The target is the DUF7079 domain-containing protein from Xanthomonadales.

Target sequence: MRPPSEDIDDRAPVWDWMQQVWMDTDPAILLPAIARACAESKYTLDELEAIFWNEVRPAVSFNLGLSPVPEWAGFDIAWLKARVLRTSRFGKPLPRRWLHPYASGWWTTLRAAIVRCRDACDAR

Starting minibinder: GKTPLERQREFAKRSFEDVVRLINAGRADAASVLRSLDEVLAYFRAGPEPPSDRLLNAFYRNFRLALRLVA

In silico complex, binder last:
Amino acid sequence: MRPPSEDIDDRAPVWDWMQQVWMDTDPAILLPAIARACAESKYTLDELEAIFWNEVRPAVSFNLGLSPVPEWAGFDIAWLKARVLRTSRFGKPLPRRWLHPYASGWWTTLRAAIVRCRDACDAR
Amino acid sequence: GKTPLERQREFAKRSFEDVVRLINAGRADAASVLRSLDEVLAYFRAGPEPPSDRLLNAFYRNFRLALRLVA
């Protein structure tokens, strides 16, 4: 997988949808749309896992953890691109999931939904 | 209780969530999304304080998202 700074046009839609996991809106209602955007991307499940854990999570997890009035609709895409590039852990090991129960729970759910989207597409 | 801004935010958030639930159930179209958007704008207009720029930006971003889902 290419570094995020060299892959922005293909990566940015995935960042934009994945950030919804950390917005003050129930992620369950957007999960089908998030999964579809991920499934339609060029990335493998392993690459999507790395993007989720090491690119999006470091950029926006503060929103639910630290803000007294969290963003609920998502950060502006121009801001998000710059933020992800600044906080990226590209090329590093995935964090230990027991340290991040919120992200772990949502990644498990999202991964399953991505697989279902891709399986449905293959069955046509 | 809640401040006017908090009430505006909660109303906009609930309205977005409700229309997305209808989209997911196959029970909403672009007209439904636009009606929900108009209801939120009417709520802002009727209240004691105008919405902040941050709230308006978030509100419009989410309703553009909802319109993309029904496209």

None of these binders was made or assayed, and every structure and binding effect described is a computed prediction.

## A58V

A58, on the binder's third helix, rested against the target's W72. With valine there, the mutant scored below the parent. It could not be placed reliably on the target, perhaps because a branched side chain is too bulky this close to the tryptophan ring.

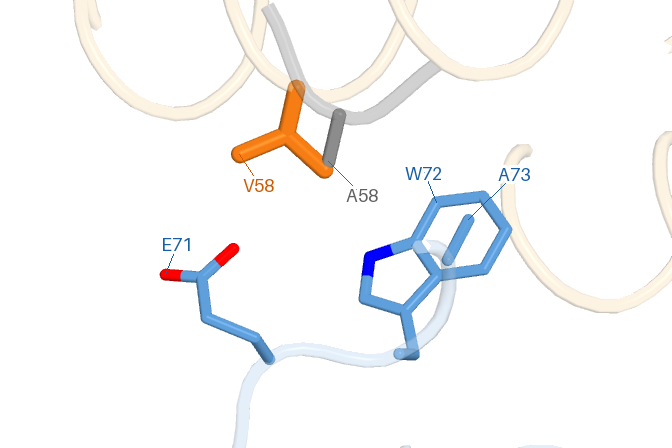
A58V beside target E71, W72 and A73, with the old side chain in gray, the new one in orange and target residues in blue. Only one of the repeated predictions is pictured each time, with dashes for its possible hydrogen bonds; the discussion ignores those that don't recur across predictions.

## Y60D

Y60, also on helix 3, made no lasting contact with the target. The modelled interface improved with aspartate, and this mutant became the parent. D60 stayed clear of the target too, so the contacts do not explain the gain; an effect within the binder is possible.

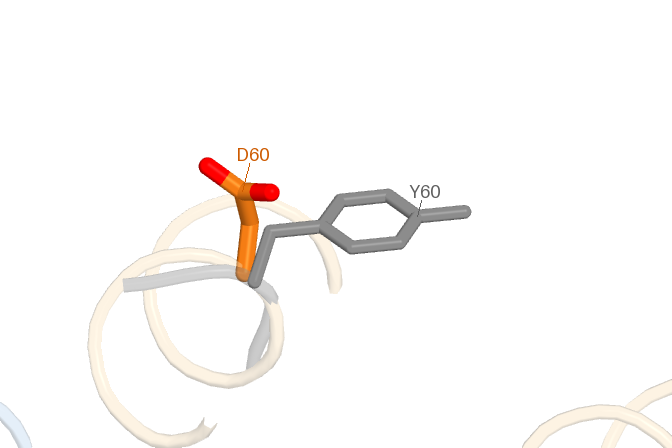
Y60D, with no target residue near enough to draw.

## R54F

The binder's R54, early in helix 3, formed a salt bridge with target E71, lay against V69 and hydrogen-bonded to its backbone. Phenylalanine was predicted to weaken binding. F54 only grazed E71, while binder E17 lost its backbone hydrogen bond to target D26, and binder R61 lost its bond to A73 and its packing on G74. A ring with neither charge nor hydrogen-bond donors probably could not hold this loop.

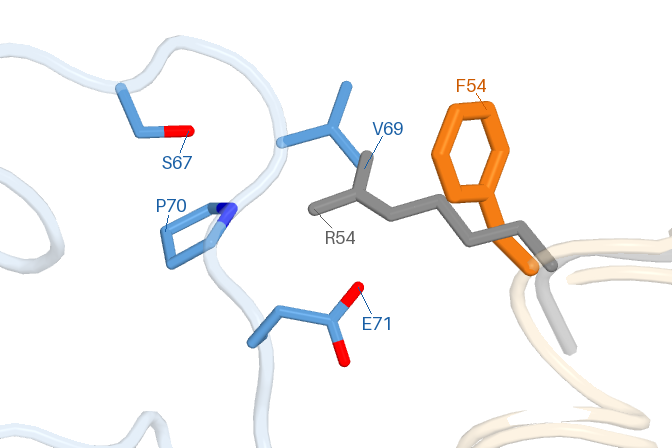
R54F beside target S67, V69, P70 and E71.

## R54N

Asparagine was next to replace the arginine that reached target V69 and E71. This mutant also scored below the parent. N54 only brushed E71, suggesting that polarity is not enough without arginine's length and positive charge.

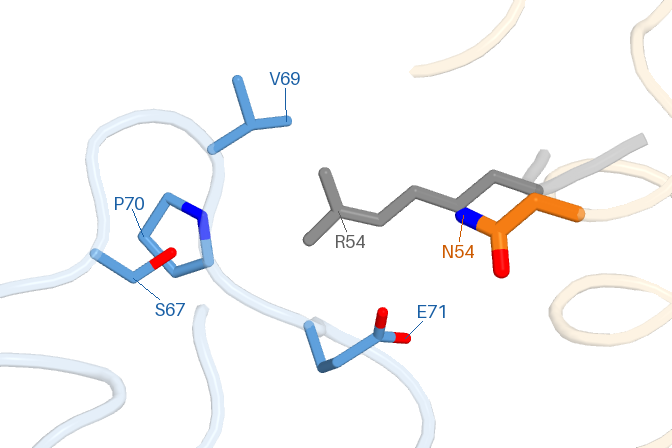
R54N near target S67, V69, P70 and E71.

## R9P

On binder helix 1, R9 made a salt bridge with target D24, hydrogen-bonded to the P70 backbone and leaned on W72. Proline caused the modelled interface to deteriorate sharply. No dependable binding mode emerged. Proline cannot supply those polar contacts and probably distorts the helix as well.

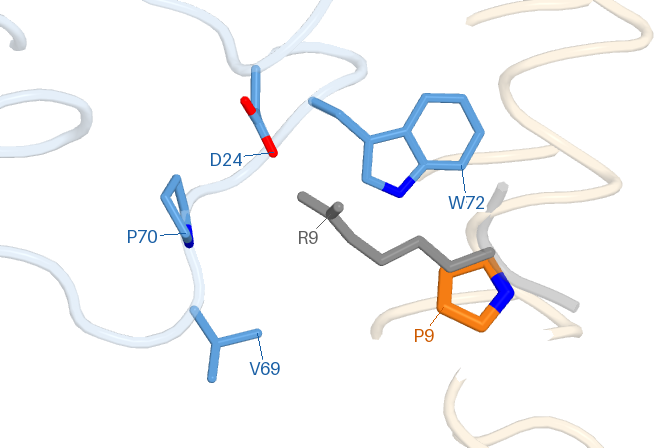
R9P with target D24, V69, P70 and W72.

## F16L

The binder's F16, on helix 1, nestled against target T25, I29 and L30. The leucine mutant scored far below the parent. Its position on the target was uncertain. Leucine is hydrophobic too, but it may be too small to cover the patch that the ring spanned.

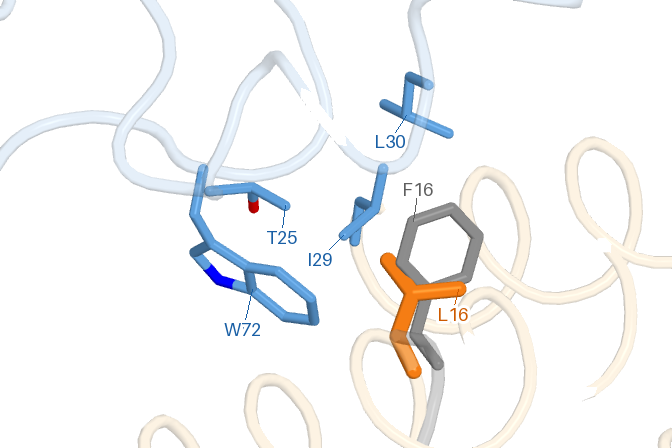
F16L among target T25, I29, L30 and W72.

## K13F

K13, on binder helix 1, engaged target D24 through both a salt bridge and a backbone hydrogen bond, and lay along W72. Phenylalanine was predicted to weaken binding greatly. The mutant found no well-defined placement. Lysine likely suits this spot by offering a greasy stem to the tryptophan and a charged tip to the aspartate, whereas phenylalanine is wholly nonpolar.

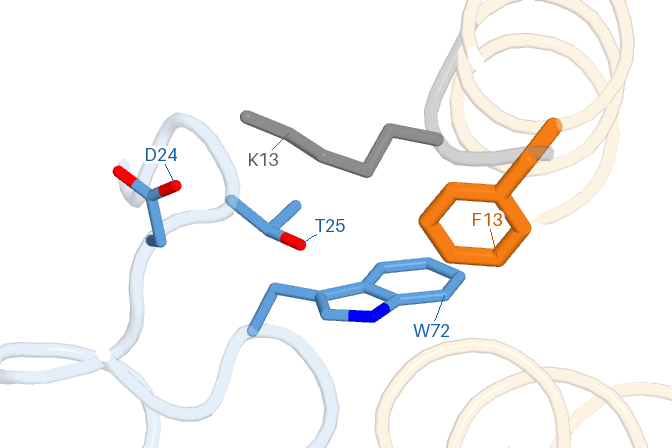
K13F laid onto the parent's pose, with target D24, T25 and W72.

## R61N

The binder's R61, on helix 3, formed a salt bridge with target D16 and both packed against and hydrogen-bonded to the backbone at A73 and G74. With asparagine, the modelled interface deteriorated. The complex could not be modelled with confidence, possibly because a short, neutral side chain cannot stretch along this loop.

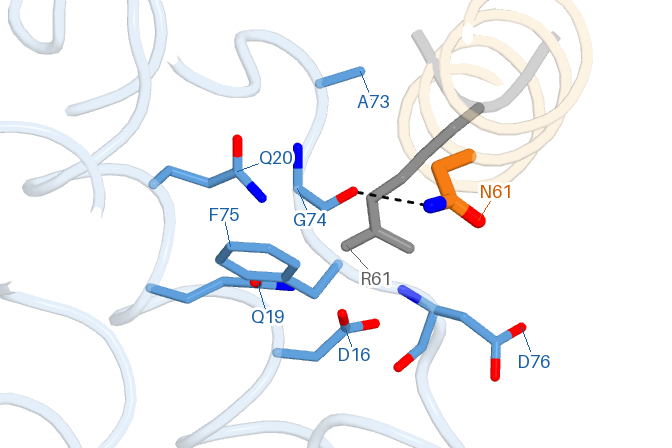
R61N with target D16, Q19, Q20 and A73 through D76.

## R54E

This mutation reversed the charge of the binder residue that paired with target E71 and bonded to V69. Predicted binding weakened. E54 had no persistent target contact, and binder R61 lost its salt bridge to D16. Repulsion from E71 is plausible, but the neutral replacements also fell short, so losing arginine's contacts is the likelier common cause.

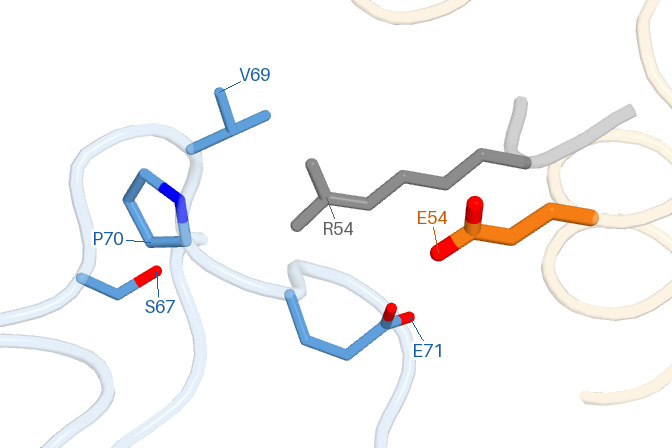
R54E facing target S67, V69, P70 and E71.

## L69F

Near the end of binder helix 3, L69 sat against target W17. Enlarging it to phenylalanine put the mutant far below the parent in score. No trustworthy arrangement of the two proteins was found. The ring may have crowded W17 or upset the binder's own packing.

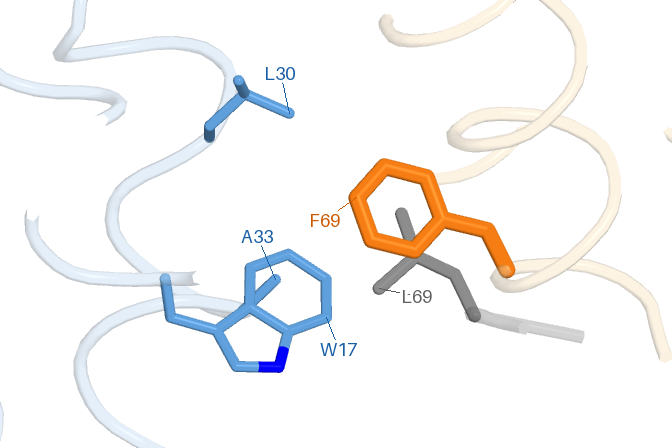
L69F near target W17, L30 and A33.

## R9I

Isoleucine took the place of the binder arginine that linked target D24, P70 and W72. The mutant scored below the parent, though by less than the proline mutant had. Its binding mode was again unresolved. Since isoleucine leaves the helical backbone able to hydrogen-bond, the result suggests that arginine's own contacts matter.

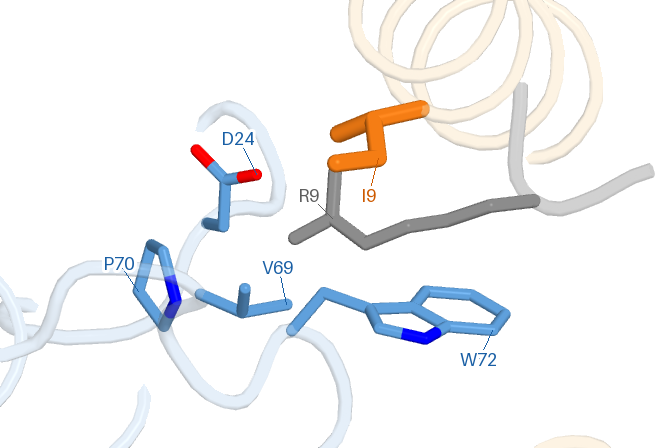
R9I laid onto the parent's pose, with target D24, V69, P70 and W72.

## F16K

Here lysine replaced the binder ring that covered target T25, I29 and L30. The modelled interface deteriorated severely. No reliable placement remained. As with leucine, the broad aromatic surface was gone, and bringing a charge to a largely nonpolar patch probably added a cost.

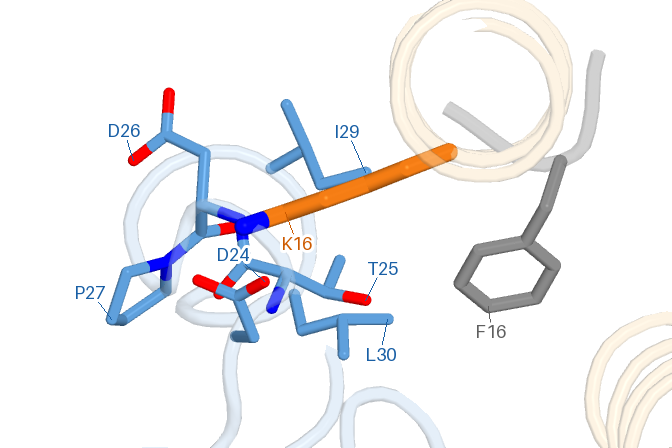
F16K laid onto the parent's pose, with target D24 through P27, I29 and L30.

## N62A

N62, on binder helix 3, was in contact with target W72 and A73. Trimming it to alanine was predicted to strengthen binding greatly, and this mutant, still carrying Y60D, became the parent. A62 kept the contact with W72 but not A73, and binder F16 now packed against W72 as well. Removing a polar amide from beside the ring probably let the tryptophan settle more snugly between helices 1 and 3.

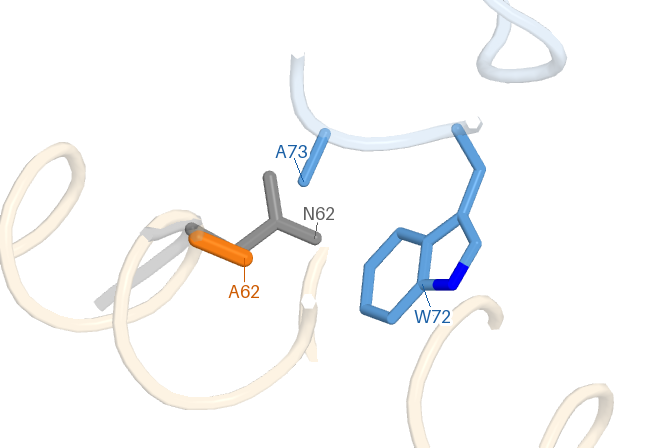
N62A beside target W72 and A73.

## R61L

In the new parent, binder R61 still lay against target A73 and G74, though without its earlier salt bridge and hydrogen bonds. The leucine mutant scored far below this parent. L61 made only glancing contact with A73, G74 and D76. Arginine's long, flexible side chain apparently followed the loop better, and its charge may have suited the nearby aspartates.

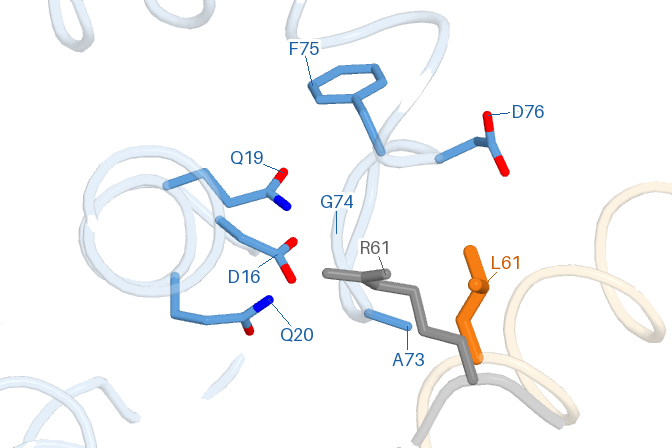
R61L with target D16, Q19, Q20 and A73 through D76.

## F59M

The binder's F59, on helix 3, only skimmed target W72. With methionine, predicted binding weakened substantially. The mutant could not be positioned with any certainty. So light a contact hardly explains the loss; the ring may instead brace the binder's helices around W72.

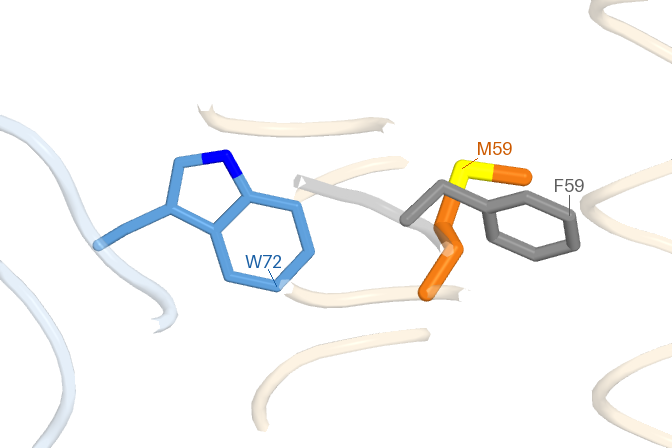
F59M laid onto the parent's pose, with target W72.

## L41E

L41, on binder helix 2, had no sustained contact with the target. Glutamate there made the modelled interface deteriorate markedly. E41 did not engage the target either, but the binder shifted: its R9 lost the hydrogen bond to target P70, and its K13 lost both polar links to D24. A charge in place of leucine probably disturbed the packing that holds the binding helices in position.

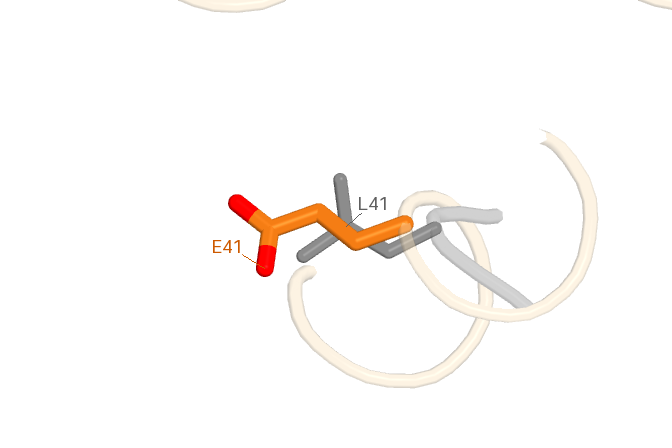
L41E, with no target residue within drawing range.

## L69P

In this parent, binder L69 lightly touched target W17, L30 and A33. The proline mutant scored far lower. P69 had no stable target contact, and binder F16 and E17 both stopped packing against target T25, although E17 gained a hydrogen bond to it. Proline may have disrupted the end of helix 3; taken with the phenylalanine result, this suggests that leucine's particular shape matters.

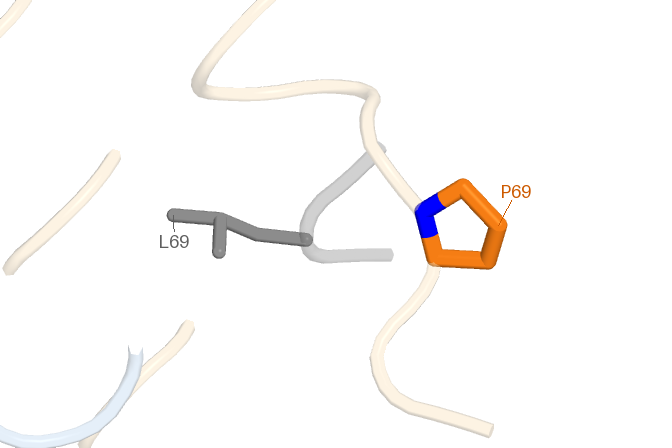
L69P, with the parent binder laid onto the new pose and no target residue near enough to draw.

## R61Y

Tyrosine replaced the binder arginine lying along target A73 and G74. The mutation was predicted to weaken binding considerably. Yet Y61 kept that packing and added hydrogen bonds to target D16, Q19 and Q20, so the contacts do not account for the loss. Asparagine, leucine and tyrosine all lack a positive charge, which may matter near D16 and D76 even without a steady salt bridge.

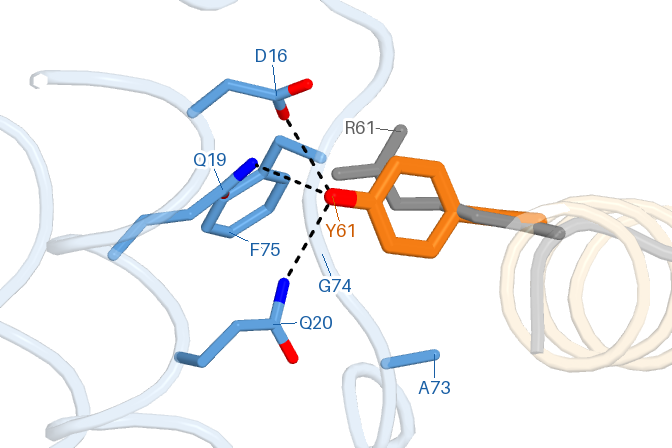
R61Y with target D16, Q19, Q20 and A73 through F75.

## The final design and what the target wants

The best design was Y60D+N62A, which scored far above the starting binder and had a confidently predicted interface.

Final sequence: GKTPLERQREFAKRSFEDVVRLINAGRADAASVLRSLDEVLAYFRAGPEPPSDRLLNAFDRAFRLALRLVA

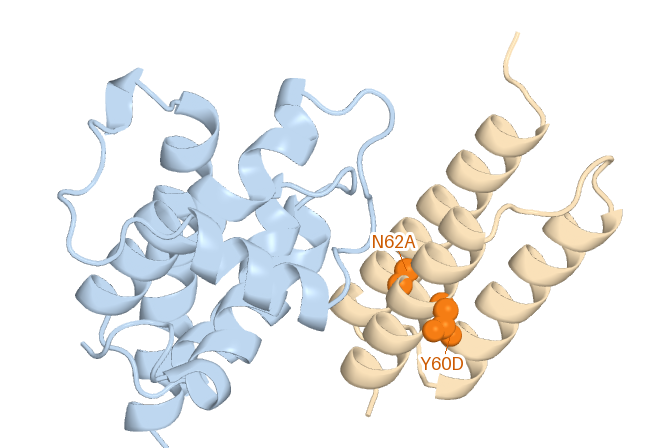
The whole final complex, with the target in pale blue, the binder in pale orange and the side chains changed from the start as orange spheres.

The predictions favor a binder that encloses target W72. Binder R9, A12, K13 and F16 met it from helix 1, and A58 and A62 from helix 3. Positions 58 and 62 did best as alanine, and position 16, which also touched target T25, did best with its aromatic ring.

Around that center, the models favor long, positively charged binder side chains: R9 and K13 for target D24, R54 for E71 and the V69 backbone, and R61 along A73 and G74. Every replacement tried at these positions scored lower, even one that added hydrogen bonds. Binder E17, V20, R21 and N24 gathered around target I29, and binder L65 met W17, but these positions were not varied.

The predictions also favor keeping binder L41, F59 and L69, despite their light or absent target contact, and retaining D60, whose benefit was unexplained. They argue against extra bulk at binder positions 58 and 62, loss of the positive charges facing the target's acidic residues, charge at hydrophobic positions such as 16 and 41, and proline within the binding helices.